Editing a minibinder against the protease Prp

The target is the ribosomal processing cysteine protease Prp from a Bacillota bacterium, possibly a single domain of it: MTKIRLFFNGNDIIGFSAEGHTGFADRGEDIVCAAISVLTQTAVIGLQQELGLKVDVEIKDGLLQCRLPVQVDDRLWQQSQVILRVMYAGLRAILQEYGKQYLDIEEVEQCG

The starting minibinder is: QKLYFSKDEIPGAKLVLRPMRKMVENGAPPEHIRLQAKALRLFFKEMKEAAKDSDDKDEIDKEIDDMDKSLDEILKLL

Co-folded model of the target and the binder:
């Protein structure tokens, strides 16, 4: 099972994490885990390469974490929210189709 | 920090096109779909680069080309 956390400030997504899989099964044999990996990595590529944002990305065994920078032009910020909300919609579609045994999504409000 | 990618992620890449097609069918703003498509094409490029020395390169290139064509078809619905 993969656990996704989306970090919110109000209506804005300010970061996310993906964790809680696996060296047990071959990644090529778990198409749901692969789909989650593609969705999250495509979001990071979009933020980094298409928008040119200096996102804070941490990749460890079983963990991907991404945080947006703090001072972003309003137009770029809107585009980052589009990328992240498209990722979120894709993840929700995976959850709806395959169930909580493969994916769990938690929305986390950042107090600040 | 470099994104890791392997041929084993190609089946999962196909699954991301299904939600995207559904978003178009449900009336998502075209600008949102176009932005996602740009990010996805960059990811497809990274997939090809990661697989360039693979014994399965030709098969992987064909699968990625098919996904690029499917993405073109989705964009035509906008």
């Amino acid at each position: 099972m993969t656990k996704i956390r989306l970090f919110f400030n109000g209506n804005d997504i300010i970061g996310f994490s993906a964790e809680g899989h696996t060296g047990f099964a071959d990644r090529g044999e778990d198409i749901v885990c692969a789909a989650i990996s593609v969705l999250t990595q495509t979001a990071v590529i979009g933020l980094q390469q298409e928008l040119g944002l200096k996102v804070d990305v941490e990749i460890k065994d079983g963990l991907l974490q991404c945080r947006l920078p703090v001072q972003v032009d309003d137009r770029l910020w809107q585009q980052s929210q589009v990328i992240l909300r498209v990722m979120y919609a894709g993840l929700r579609a995976i959850l709806q189709e395959y169930g909580k045994q493969y994916l769990d999504i938690e929305e986390v409000e950042q107090c600040g | 920090q470099k994104l890791y990618f392997s041929k084993d992620e190609i089946p999962g890449a196909k699954l991301v096109l299904r939600p995207m097609r559904k978003m178009v069918e449900n009336g998502a703003p075209p600008e949102h779909i176009r932005l996602q498509a740009k990010a996805l094409r960059l990811f497809f490029k990274e997939m090809k680069e990661a697989a360039k020395d693979s014994d399965d390169k030709d098969e992987i290139d064909k699968e990625i080309d098919d996904m690029d064509k499917s993405l073109d078809e989705i964009l035509k619905l906008l």

All structures and outcomes below are computed predictions, and none has been checked by experiment.

How does E9Y/K38Q compare with the starting design, the first incumbent? The binder's Glu9, in helix 1, hydrogen-bonds to the target's Ser37, and its Lys38, in helix 2, forms a salt bridge with the target's Glu50. The pair is predicted to impair binding, so the incumbent stays. The variant has no reliable pose. Losing the charge pairing or adding a bulky ring could be responsible.

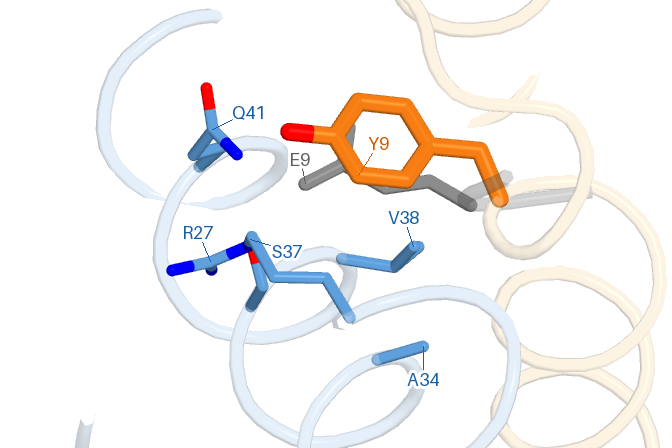
E9Y laid onto the earlier pose, with the old side chain gray, the new one orange and target residues, including Ser37, Val38 and Gln41, blue. These views use one predicted model apiece and draw its polar contacts as dashes; the text follows the consensus of the predictions, so the two can differ.

What does Y4P do? Tyr4, in the binder's opening loop, only grazes the target's Gln41. Predicted binding is essentially unchanged, and the edit is not kept. The variant's placement is too uncertain to show what the proline touches.

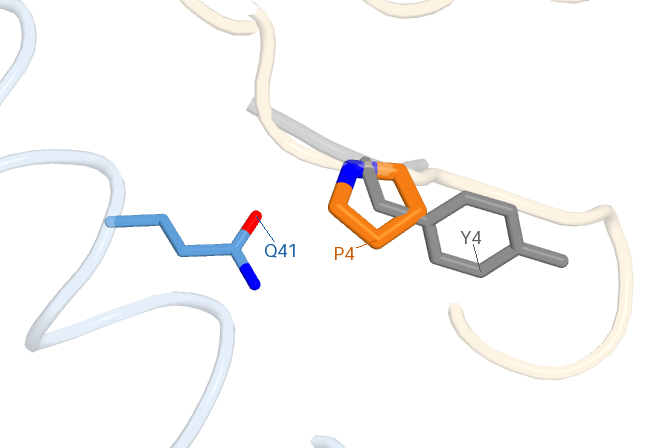
Y4P beside the target's Gln41.

What happens with F5I/E9Q? Phe5, in the same loop, has no lasting contact, while Glu9 bonds to the target's Ser37. This pair is predicted to improve binding and becomes the incumbent. Ile5 brushes the target's Gln41 and Ile45, and Gln9 keeps the hydrogen bond while resting against Val38. The binder's Gln1 also gains a bond to the target's Ile59 backbone, and Leu3 reaches Val44. A neutral amide may suit this partly nonpolar surface, though neither edit is isolated.

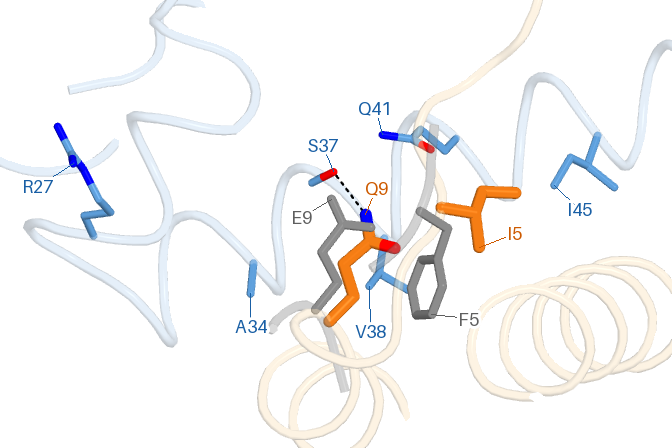
F5I/E9Q with target residues including Ser37, Val38, Gln41 and Ile45.

How does L3E fare? The loop's Leu3 lies against the target's Gln41, Val44, Ile45 and Ile59. The variant scores far below the incumbent and is dropped. No dependable pose emerges, probably because a carboxylate is costly to bury in such a greasy patch.

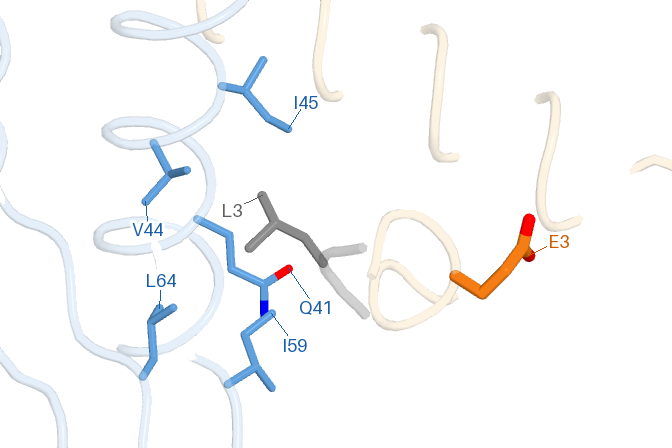
L3E laid onto the earlier pose, near the target's Gln41, Val44, Ile45 and Ile59.

What is the effect of A39I/D65A? Ala39, in helix 2, lightly touches the target's Thr42, Ile45 and Gly46; Asp65, in helix 3, has no regular contact. The variant is predicted to bind more tightly and takes over as incumbent. Ile39 settles against the target's Thr42, Gly46 and Ile83, although the binder's Leu40 leaves Thr42. Ala65 remains out of contact. Filling the room beside a glycine is a plausible reason, but D65A may contribute indirectly.

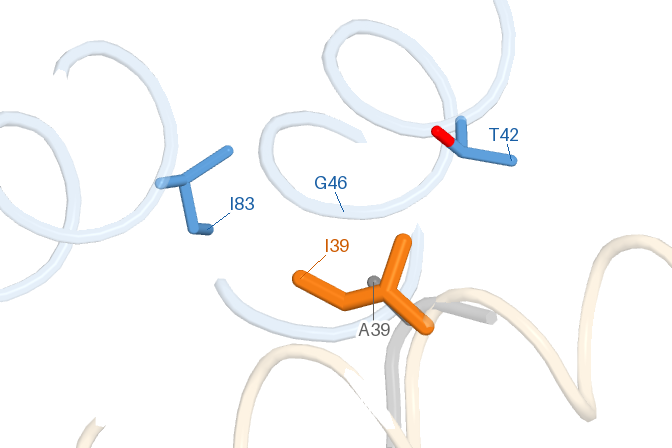
A39I with the target's Thr42, Gly46 and Ile83.

Where does Q1V/F43L land? Gln1 touches the target's Glu58 and bonds to the Ile59 backbone, while Phe43, in helix 2, covers the target's Val38, Thr42 and Ile45. The edits are expected to hurt and are set aside. Val1 shifts to the target's Val44, with its backbone bonding to Gln48, and Leu43 only skims the surface the ring covered. Either the lost Ile59 bond or the thinner packing could explain it.

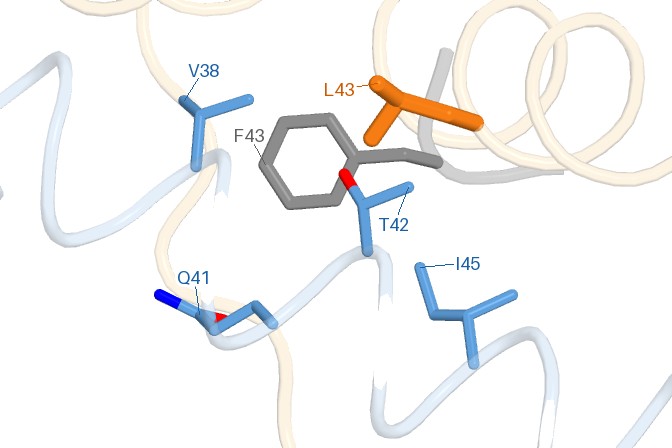
F43L with the target's Val38, Gln41, Thr42 and Ile45.

What follows from V16Y? Val16, in helix 1, sits against the target's Val38 and Leu39. The variant is predicted to bind much more weakly, and the incumbent holds. Tyr16 keeps Leu39 but loses Val38, suggesting that the ring is too large for this spot.

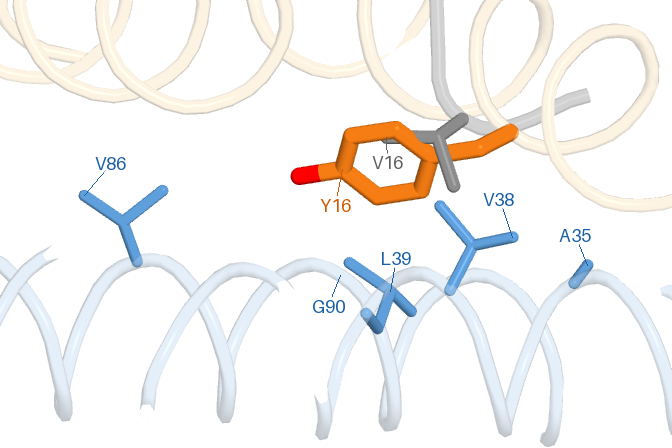
V16Y among target residues including Ala35, Val38 and Leu39.

How does P11A/F43L compare? Pro11, in helix 1, rests on the target's Ile31, and Phe43 on Val38, Thr42 and Ile45. The pair scores well below the incumbent and is discarded. Ala11 hardly reaches Ile31, Leu43 only brushes Val38 and Thr42, and the binder's Leu3 comes away from Val44, Ile45 and Ile59. Shrinking both side chains seems to loosen the wider interface, though their shares cannot be separated.

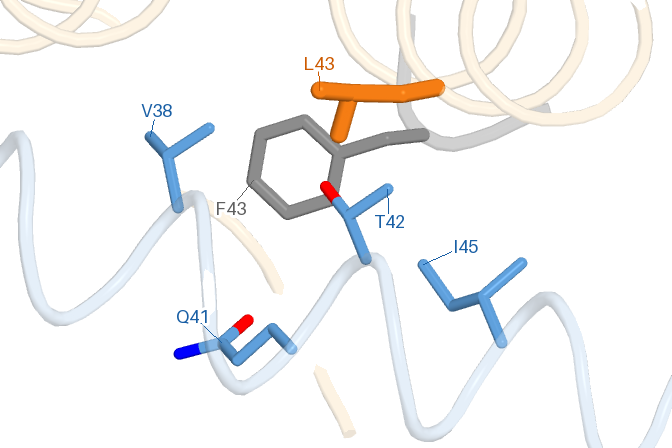
F43L with the target's Val38, Gln41, Thr42 and Ile45.

What does D8M/F43W bring? Asp8, in helix 1, grazes the target's Ala34, and Phe43 again starts on Val38, Thr42 and Ile45. The combination is predicted to impair binding and is not adopted. Met8 meets the target's Gly28, while Trp43 keeps Val38 and Thr42 and trades Ile45 for a hydrogen bond to Gln41. Elsewhere, the binder's Leu3 loses Ile59, Gln9 its bond to Ser37, and Val16 its contact with Val38. Either larger side chain may be nudging the binder out of position.

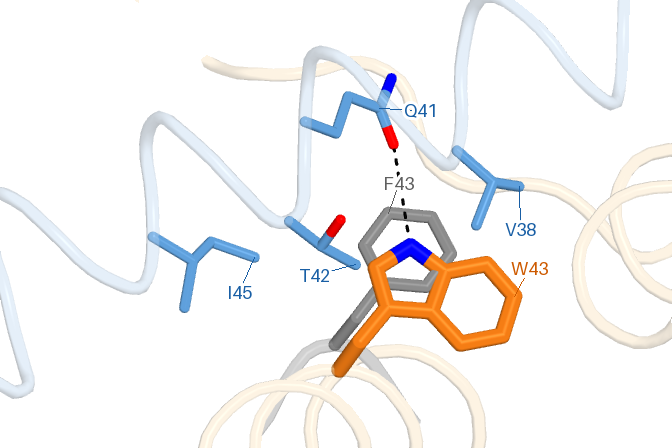
F43W with the target's Val38, Gln41, Thr42 and Ile45.

What comes of V16I? This adds a carbon to the side chain touching the target's Val38 and Leu39. It is expected to hurt badly, so valine stays. Ile16 has the same partners, and the contacts do not explain the drop. Together with the tyrosine result, it suggests there is very little spare room.

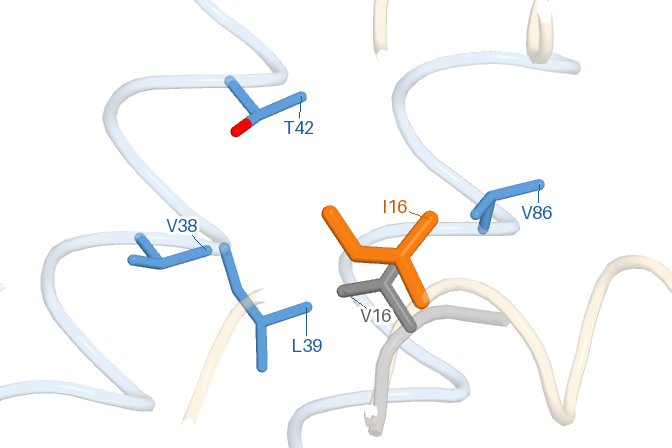
V16I with the old binder laid onto the new pose, near the target's Val38, Leu39 and Thr42.

How does P11F perform? Pro11's partner is the target's Ile31. The variant is predicted to bind more weakly and is rejected. Phe11 finds no consistent contact, and the binder's Gln9 loses a hydrogen bond to the target's Gln41. Proline's compact ring, or the backbone shape it imposes, may be what maintains the Ile31 contact.

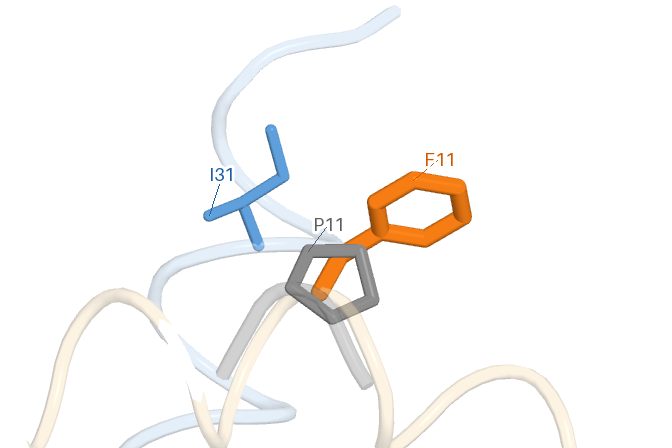
P11F beside the target's Ile31.

What about L3Q? It puts a neutral amide where Leu3 meets the target's Gln41, Val44, Ile45 and Ile59. The edit is predicted to impair binding severely, leaving the incumbent in place. As with glutamate, the pose is unreliable, so the difficulty appears to be polarity and not merely charge.

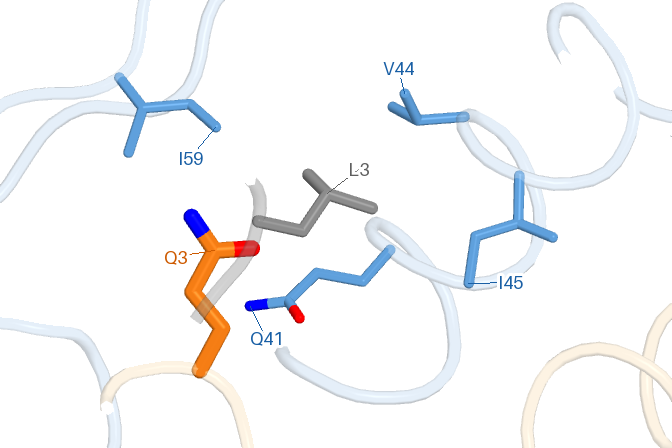
L3Q laid onto the earlier pose, near the target's Gln41, Val44, Ile45 and Ile59.

What does F43Y change? It adds a hydroxyl to the ring lying on the target's Val38, Thr42 and Ile45. The variant scores about level with the incumbent, which is retained. Tyr43 preserves that packing, although the binder's Gln9 loses its bonds to the target's Ser37 and Gln41. The shared six-membered ring likely supplies what this site needs.

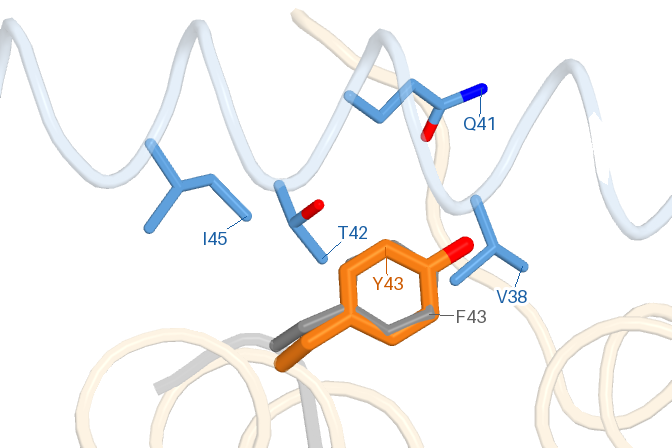
F43Y with the target's Val38, Gln41, Thr42 and Ile45.

How does K2I/V16K turn out? The loop's Lys2 just reaches the target's Ile59, and Val16 contacts Val38 and Leu39. The pair is predicted to bind far more weakly and is not carried forward. It yields no trustworthy pose. A long, charged lysine in a cramped nonpolar site would fit the other results at position 16, but K2I cannot be cleared.

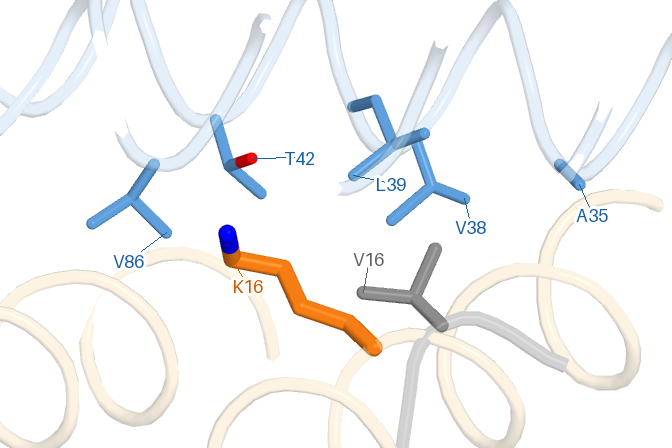
V16K among target residues including Ala35, Val38 and Leu39.

What is the result of H32D? His32, in helix 2, leans on the target's Val82. The edit is expected to help, and the variant becomes the incumbent. Asp32 still touches Val82, while the binder's Leu3 loses Ile59. Nothing in these contacts accounts for the gain.

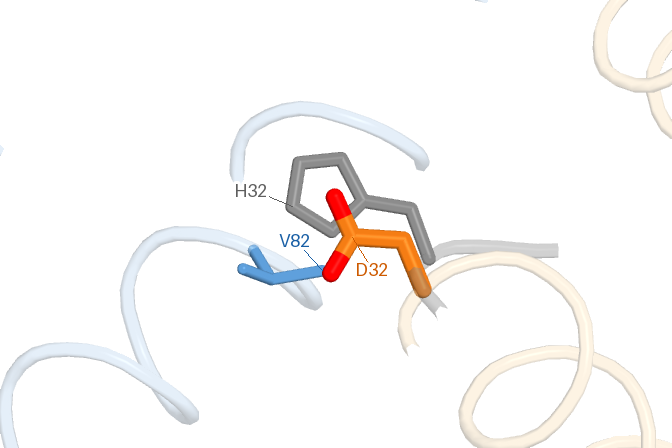
H32D beside the target's Val82.

What does Y4P do in the present incumbent? Tyr4 still makes only glancing contact with the target's Gln41. The edit is predicted to improve binding greatly and is kept. Pro4 nestles against the target's Gln41 and Ile59, and the binder's Pro19 gains Ala93, though Phe43 loses Thr42. Proline may hold the loop in a shape that fits. Since it made no clear difference in the second round, its benefit probably depends on edits adopted in between.

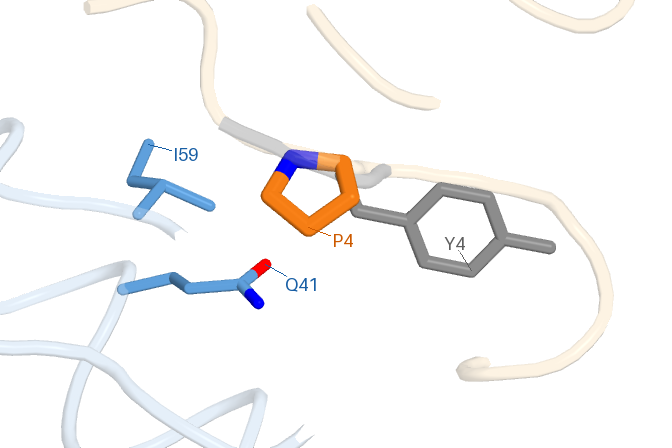
Y4P with the target's Gln41 and Ile59.

How does L3W measure up? Leu3 now rests on the target's Gln41, Val44 and Ile45. The variant scores below the incumbent and is dropped. Trp3 keeps Gln41 but moves from Val44 and Ile45 to Ala34 and Ser37. The binder's Pro4 loses Gln41, and Gln9 gives up Ser37 and Val38 for Ala34. Leu35 and Phe43 gain the target's Gln79 and Thr42, respectively, apparently without compensating. The indole seems too big for leucine's place, so hydrophobicity alone is not enough.

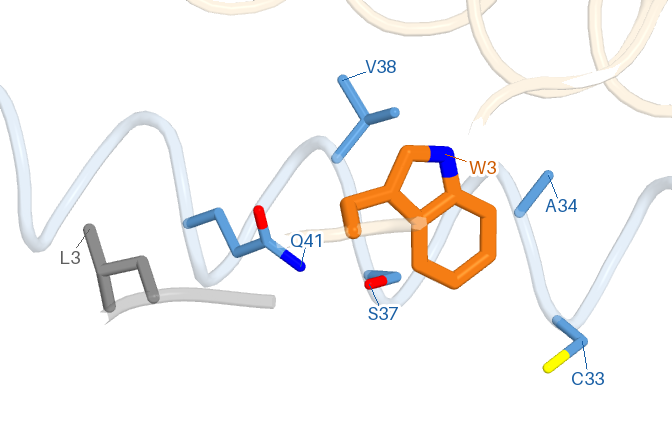
L3W with the old binder laid onto the new pose, near the target's Ala34, Ser37 and Gln41.

The best design overall carries Y4P/F5I/E9Q/H32D/A39I/D65A. It scores far above the starting design, and its interface is predicted with confidence.

Its sequence is: QKLPISKDQIPGAKLVLRPMRKMVENGAPPEDIRLQAKILRLFFKEMKEAAKDSDDKDEIDKEIADMDKSLDEILKLL

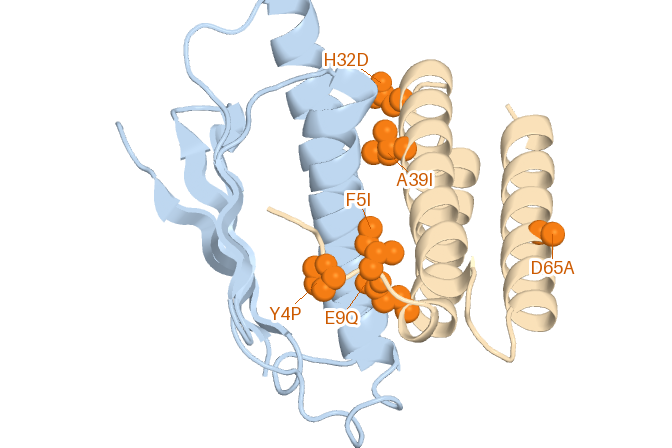
The final complex, with the target pale blue, the binder pale orange and side chains that differ from the start as orange spheres.

The predictions favor well-fitted nonpolar side chains along the target helix bearing Val38, Thr42 and Ile45. On the binder, that means leucine at position 3, valine at 16, and phenylalanine or tyrosine at 43. Proline is preferred at 11, against the target's Ile31, and at 4 once the other retained edits are present. Isoleucine at 39 and a hydrogen-bonding glutamine at 9 belong to favored pairs, while aspartate at 32 is favored for reasons the contacts leave open.

The binder's Leu15 and Leu35 add nonpolar packing, and its Arg18 and Lys38 form salt bridges with the target's Glu97 and Glu50, though none was varied alone. The predictions argue against polar or oversized residues at position 3, anything larger than valine at 16, and replacing Pro11. Leucine or tryptophan at 43 also looks unpromising, although each appears only alongside another edit.